Target, a ProQ/FinO domain-containing protein from Enterobacterales: MRPADAVQTLSTHWPGLYAGGQLRPLAIGVREQLFADAERRALPLSKKVIRRCLKTLTRTETYLSGLTAGVACYNADGSVESLIPPERERAATAKLARIQADKPKKQAAKAPATDEKKEH

Starting design, an 81-residue minibinder: SIEDILNIIRRILDILIDIVDRMLDQLYDEEERGGGDSGEKKRRRARMIAILNFILRHLKQLDYQVEIAIYEVEQERRRRQ

Structure prediction before any mutation:
């Protein structure tokens, strides 16, 4: 799934997740909130599409770089769920370091064509 | 080495997460298309989805801890050089 399509989908239906065109740090349970809200509102979105959108956007360097201890993370409705704990920042820092170290290898290796999901 | 072992575990976790993600994709596709399914089949599918989501959540948590461990081992190695 292209990042632009994922941004279009999430920003259209859940604008509270965006501030200034950037995806806000997401509550850990946001996936289930999106599932429930899409069903309640009868949105033309499958759970598979929602999972793909979240996977595409939360794996980006831009998103991971925003996961700083003390920054708010958000529910699907745009309300604050909690502040990011230091453990979550440490995990994001480790992930960023690995992504940056792998950039030449990533360019040399073809990306998998499979549809994958990873929440956060 | 410990770093090598941790990287093997990380790769195994990536594979397991991918497998569970694909199983969930198939079950959600069936749910979307399965309007004619019996009530028993629907309940069985819902139970399997719940189990796989539980497993996925725990695999992702383990993946995060392994990533942190690899990063910290690499930082300790650099300090000793």
């Amino acid at each position: 799934m292209r990042p632009a399509d994922a941004v279009q989908t999430l920003s259209t239906h859940w604008p509270g997740l965006y501030a200034g065109g950037q995806l806000r740090p997401l509550a850990i349970g946001v996936r289930e909130q999106l599932f429930a809200d899409a069903e309640r509102r009868a949105l033309p979105l499958s759970k598979k599409v929602i999972r793909r959108c979240l996977k595409t956007l939360t794996r980006t360097e831009t998103y991971l770089s925003g996961l700083t201890a003390g920054v708010a993370c958000y529910n699907a409705d745009g309300s604050v769920e909690s502040l990011i704990p230091p453990e979550r920042e440490r995990a994001a820092t480790a992930k960023l370091a690995r992504i940056q170290a792998d950039k030449p290898k990533k360019q040399a290796a073809k990306a998998p064509a499979t549809d994958e999901k990873k929440e956060h | 080495s410990i770093e090598d072992i941790l990287n093997i575990i990380r790769r195994i976790l990536d594979i397991l997460i991918d497998i569970v993600d694909r199983m969930l994709d198939q079950l959600y596709d069936e749910e979307e298309r399965g309007g004619g399914d019996s009530g028993e089949k629907k309940r069985r599918r819902a139970r399997m989805i719940a189990i796989l989501n539980f497993i996925l959540r725990h695999l992702k948590q383990l993946d995060y801890q392994v990533e942190i461990a690899i990063y910290e081992v690499e930082q300790e190695r650099r300090r000793r050089q």

The site was largely helical and rich in positive charge. The binder's first helix lay against target K47, K48 and R51, while its second ran from target R31 to a stretch containing A91, A94 and R98. All structures and binding effects described here were computed, not measured.

Round 1 changed the binder's second helix, Q to H at position 65. The variant was predicted to keep its affinity. Both side chains only grazed target E87, and new contacts elsewhere, including a backbone hydrogen bond between binder D21 and target R51, brought no clear benefit. The starting design remained the parent sequence.

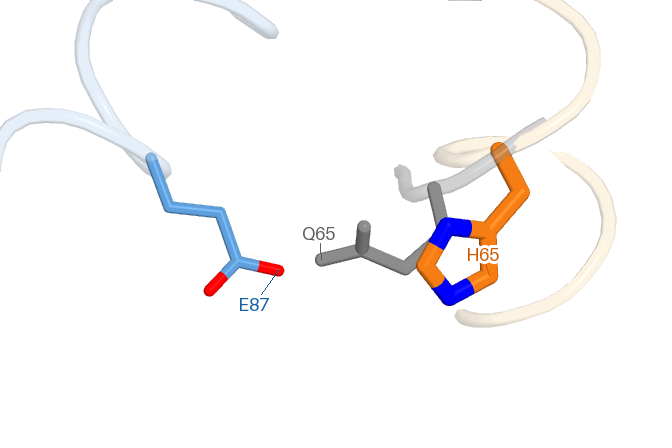
Q to H at position 65 near target E87, with the old side chain gray, the new one orange and the target blue. Here and below, any dashes link polar atoms that lie close in one sampled model; some don't hold up in repeat predictions, and the text doesn't count them.

Round 2, L to P at position 24, was a predicted loss for binding. Binder L24 had made only slight contact with target R51, yet the variant could not be placed reliably on the target. Proline lacks the backbone NH that a helix needs, so it probably disturbed the first helix.

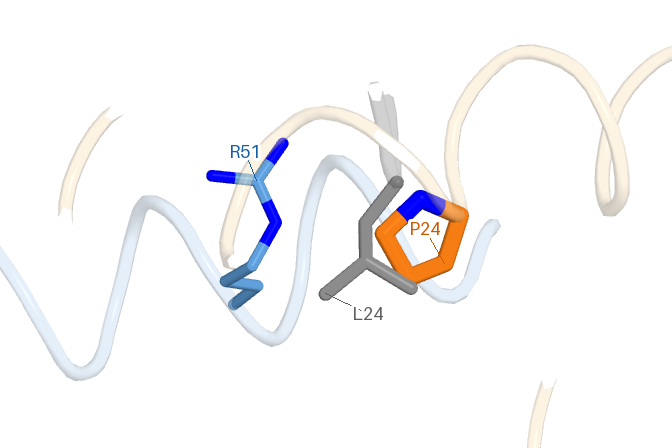
L to P at position 24, beside target R51.

Round 3 combined N to H at position 7, R to M at position 22 and E to L at position 67. The binder's modelled hold on the target was weaker, and its placement uncertain. Binder N7 had no steady partner, but R22 had hydrogen-bonded to target T114, and E67 had formed a salt bridge with target R98. Hydrophobic replacements could supply neither interaction, though no single mutation could be blamed.

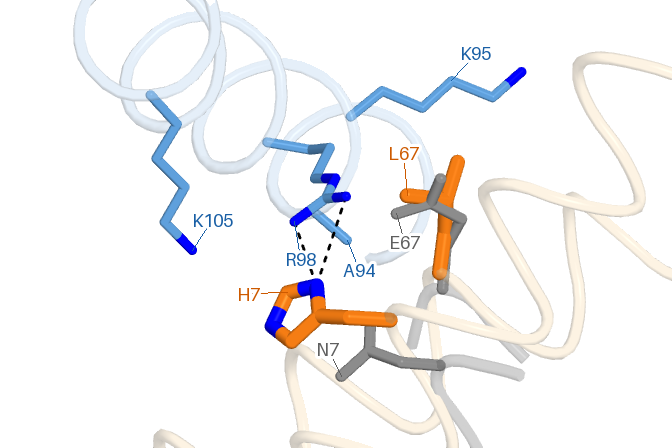
E to L at position 67 and N to H at position 7, with target A94, K95, R98 and K105.

Round 4 made D to Y at position 25, Y to D at position 28 and L to E at position 56. This variant lost predicted affinity and had no dependable binding geometry. Binder D25 had paired with target R51, binder Y28 had rested against target K47 and R51, and binder L56 had brushed target R31. Exchanging the acid and the ring may have spoiled both main contacts, although the third mutation could also have contributed.

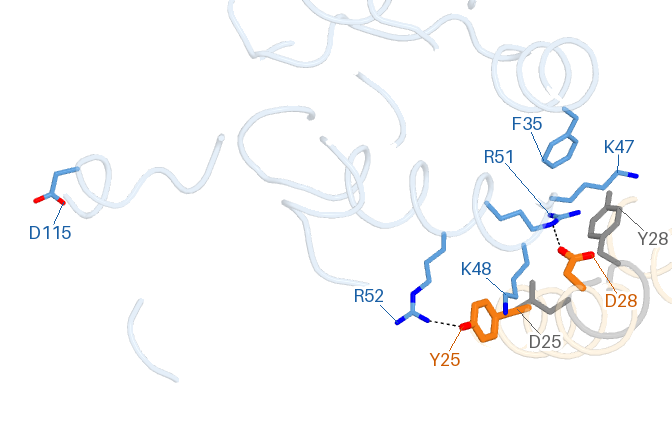
D to Y at position 25 and Y to D at position 28, with target residues including K47, K48, R51 and R52.

Round 5 brought Y to W at position 28, D to W at position 29 and K to R at position 60. The computed hold was far weaker, and no convincing complex emerged. Tryptophan could not replace the salt bridge from binder D29 to target K48, and adjacent bulky rings may have fitted poorly. Binder position 60, previously near target R31, stayed positive.

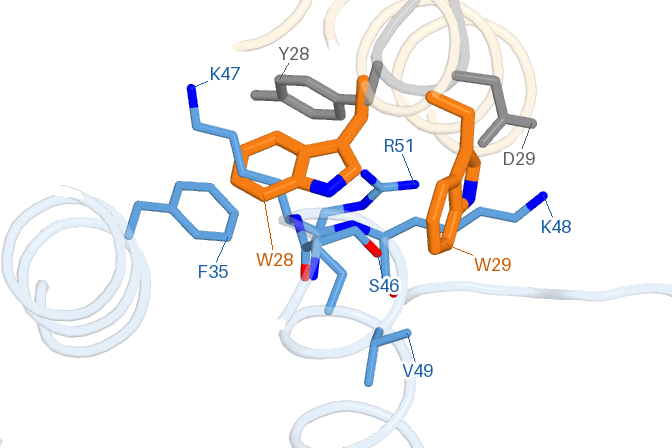
Y to W at position 28 and D to W at position 29, overlaid on the parent pose near target K47, K48 and R51.

In round 6, the variant with L to Q at position 24 was predicted to lose affinity. Its position on the target was unresolved. Since glutamine suits helices, the result suggested that hydrophobic character mattered here, however light the leucine's contact with target R51.

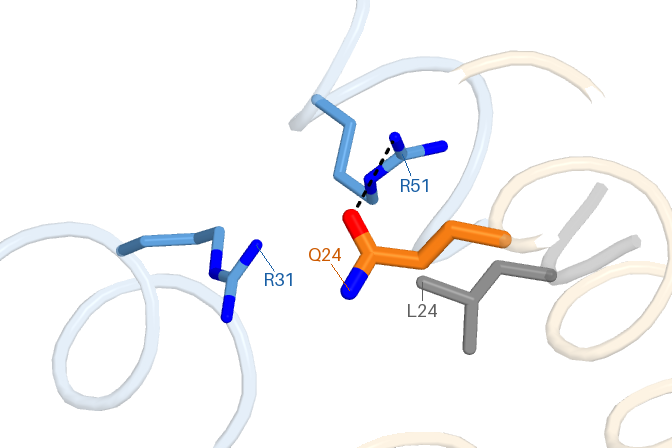
L to Q at position 24, with target R31 and R51.

Round 7, D to Y at position 21, was a computed loss for binding. Binder D21 had only skimmed target R51, E116 and K118, and the variant gave no trustworthy structure of the complex. A small acid plausibly suited these mostly basic surroundings better than a large neutral ring.

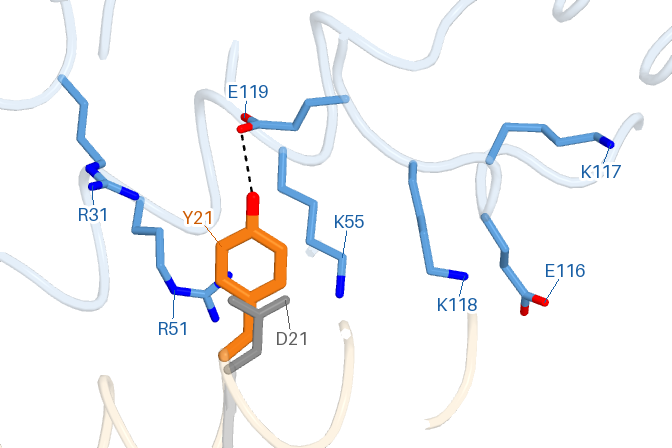
D to Y at position 21, among target residues including R51, K55, E116 and K118.

In round 8, with E to Q at position 72, the binder's predicted hold was weaker. Binder E72 had been just within reach of target R90, and the variant's docking was uncertain. Glutamine preserves size while removing charge, which pointed to a lost electrostatic attraction.

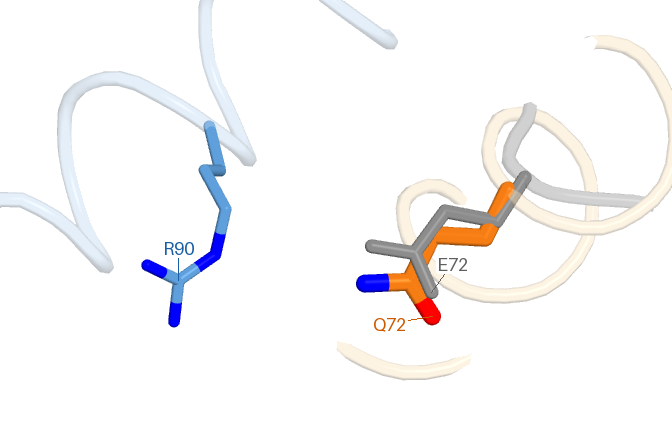
E to Q at position 72, overlaid on the parent pose beside target R90.

In round 9, the variant with L to F at position 24 kept its modelled affinity. The ring lay against target R51 more fully than leucine had, and the binder shifted. A larger hydrophobic residue seemed tolerated but offered no advantage, so the parent sequence was still the starting design.

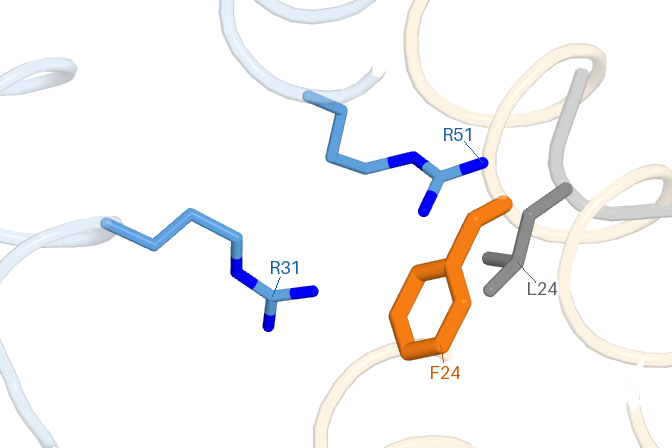
L to F at position 24, with target R31 and R51.

Round 10, K to Q at position 60, was a predicted gain for binding. In the second helix, binder K60 had sat close to target R31 and against target K118, both positive like itself. Glutamine had no steady partner, so the benefit probably came from relieving repulsion. Binder D29 also settled against target K48. This variant became the parent sequence.

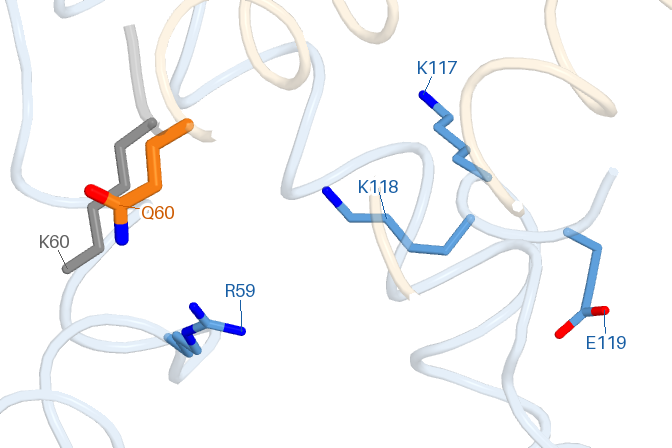
K to Q at position 60, with target R59, K117, K118 and E119.

In round 11, with R to V at position 10, the modelled hold was far stronger. Binder R10, in the first helix, had pressed against the like-charged target R98, and valine kept that contact without the charge. The binder shifted, its R11 meeting target R98 and forming a salt bridge with target D102, and its Y64 reaching target E87. Some second-helix contacts went, including a hydrogen bond from binder Q65 to target E87. Reduced repulsion and the new fit apparently outweighed them, and the mutation was carried forward.

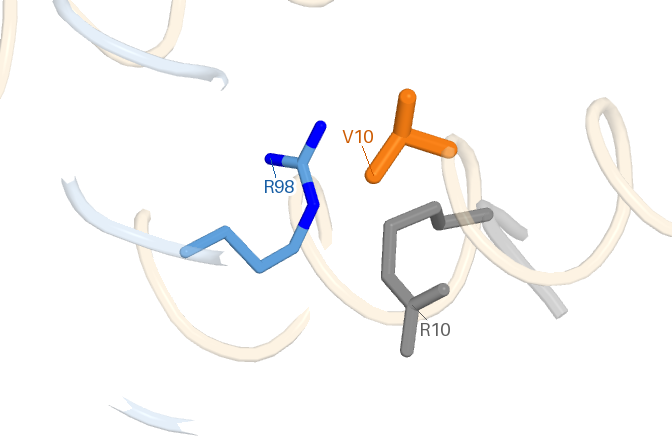
R to V at position 10, beside target R98.

Round 12 combined D to S at position 14, D to N at position 18 and E to V at position 74. The variant gained predicted affinity. Local contacts did not explain this: binder positions 14 and 74 had no steady partners before or after, and N18 gave up a salt bridge to target K55 for glancing contact with K55 and R59. Elsewhere, binder D63 gained a possibly helpful salt bridge to target K95, while binder R57 came near target R31. All three mutations entered the parent sequence.

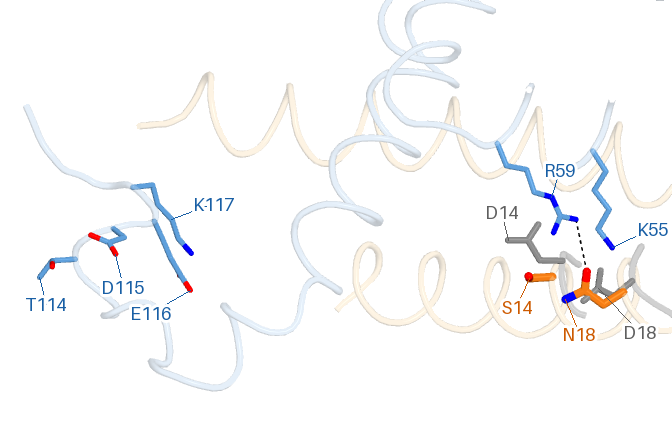
D to N at position 18 and D to S at position 14, with target residues including K55 and R59.

Round 13, I to F at position 70, was a loss for modelled binding. Binder I70 had nestled against target A94, whereas phenylalanine only brushed A94 and R98. The ring probably fitted the small alanine surface less well than the branched side chain, and isoleucine stayed.

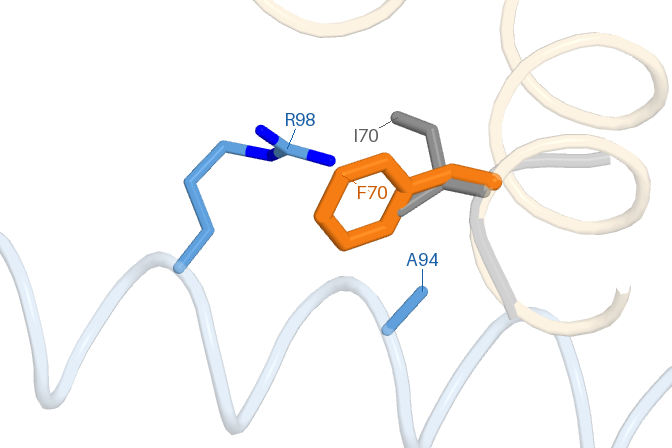
I to F at position 70, with target A94 and R98.

In round 14, with L to I at position 24, the computed hold was essentially unchanged. Leucine by now rested against target R51, and isoleucine did the same. This agreed with a preference for hydrophobic residues that a helix can accommodate. The parent sequence kept leucine.

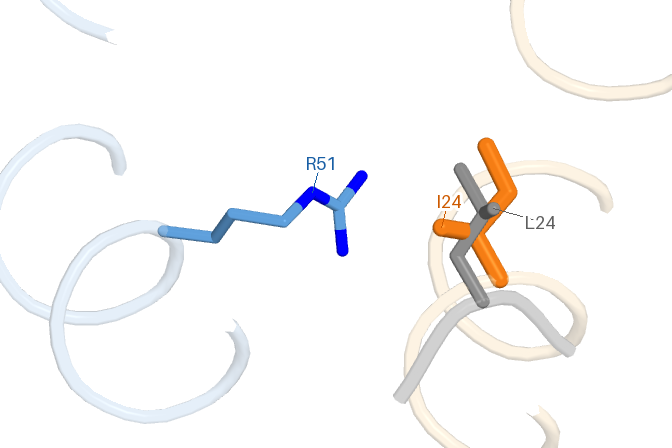
L to I at position 24, beside target R51.

In round 15, the variant with V to M at position 10 showed a large loss of predicted affinity. Methionine scarcely met target R98, and binder R11 lost its contacts with target R98 and D102. New second-helix packing against target R90 and A94 did not compensate. Since methionine is also neutral, valine's advantage likely involved its compact shape as well as its lack of charge.

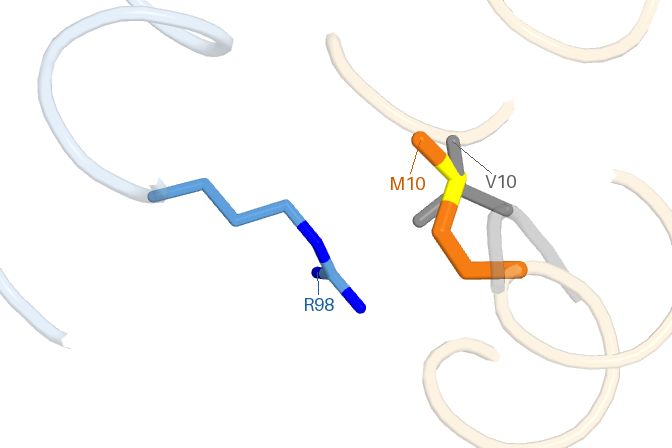
V to M at position 10, beside target R98.

Round 16, R to H at position 57, was predicted to be binding-neutral. Binder R57 had been near target R31, while histidine had no consistent target contact. Removing a like-charge pairing thus did not always help, and the mutation was not kept.

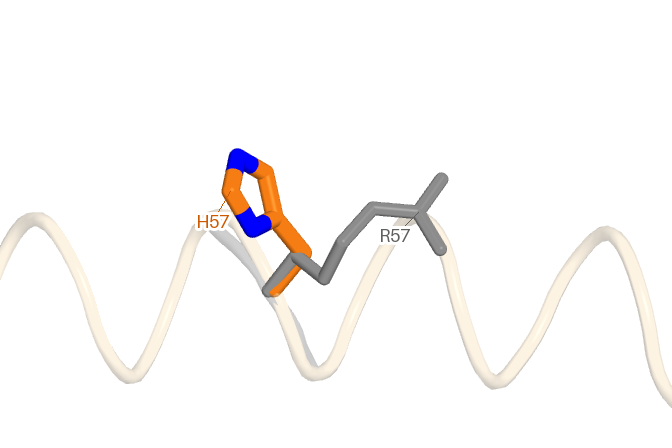
R to H at position 57, with no target residue close enough to draw.

Round 17 made D to W at position 29, D to W at position 63 and Q to D at position 81. The modelled hold was far weaker. Binder W29 only grazed target K48 and W63 leaned on target K95, with both salt bridges gone, while binder D81, like the glutamine before it, had no steady partner. The binder shifted, and its V10 and R11 left target R98 as its N7 and E67 gained contacts there. The lost charge pairs were a likely cause, though neither was tested alone.

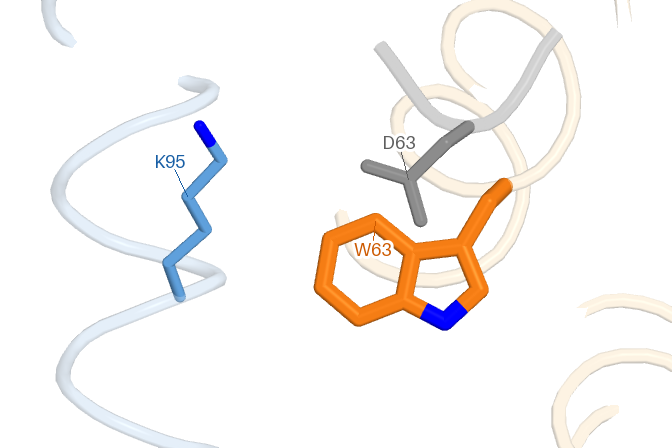
D to W at position 63, beside target K95.

Round 18 combined Y to F at position 64, Q to H at position 65 and E to D at position 67. The variant kept its predicted affinity. Although the binder shifted, its F64 still lay across target E87, R88 and A91, without tyrosine's hydrogen bond to the R88 backbone. Binder D67 retained the salt bridge to target R98, and H65 had no steady partner. Conserving the ring and the charge seemed sufficient, and the parent sequence stood.

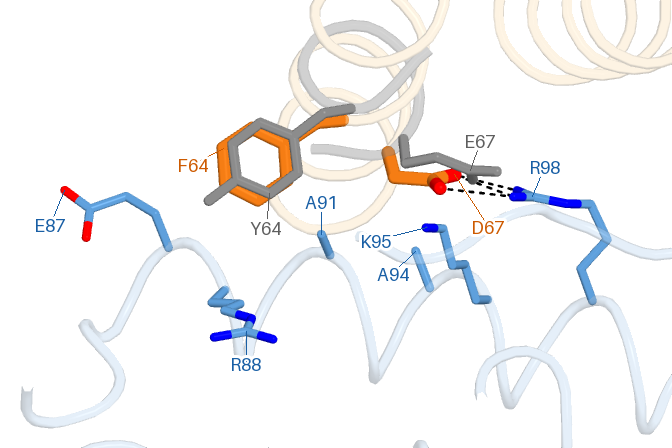
E to D at position 67 and Y to F at position 64, with target E87, R88, A91, A94, K95 and R98.

Round 19, E to D at position 67 alone, was computed to be binding-neutral. The shorter acid paired with target K95 as well as R98, and its packing moved from target A91 and K95 to A91 and A94. Either acid appeared to serve, and glutamate was retained.

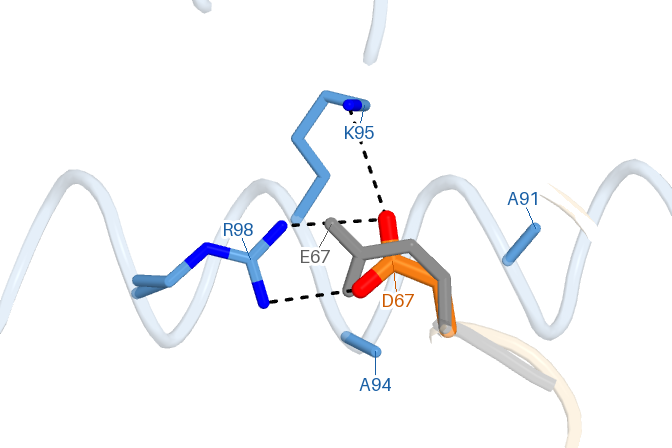
E to D at position 67, with target A91, A94, K95 and R98.

The best design was the parent sequence from round 12, predicted to bind far better than the start. It carried R to V at position 10, D to S at position 14, D to N at position 18, K to Q at position 60 and E to V at position 74.

Final sequence: SIEDILNIIVRILSILINIVDRMLDQLYDEEERGGGDSGEKKRRRARMIAILNFILRHLQQLDYQVEIAIYEVVQERRRRQ

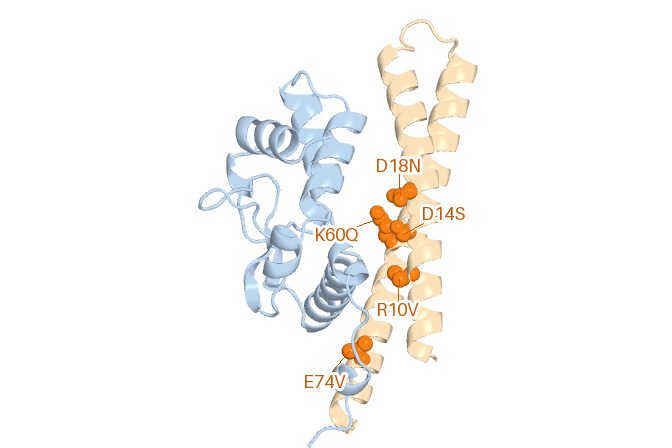
The final complex, with the target pale blue, the binder pale orange and side chains that differ from the start as orange spheres.

Overall, the predictions favored a binder that met this target's lysines and arginines with well-placed acids. In the first helix, binder D21, D25, D29 and E31 paired with the target patch of K47, K48, R51, R52 and K55. In the second, binder D63, either acid at 67, and E72 paired with target K95, R98 and R90. Placement seemed to matter more than net charge, since the acids at binder positions 14, 18 and 74 could be removed together with a predicted gain, and binder R11 found a partner in target D102.

Among those charges, the predictions favored compact valine at binder position 10, neutral glutamine at 60, leucine, isoleucine or phenylalanine at 24, and isoleucine at 70, with aromatic rings at 28, 64 and 71 supplying further packing. They disfavored arginine or methionine at 10, lysine at 60, proline or glutamine at 24, phenylalanine at 70, and designs that traded the final interface's acids for neutral or bulky side chains.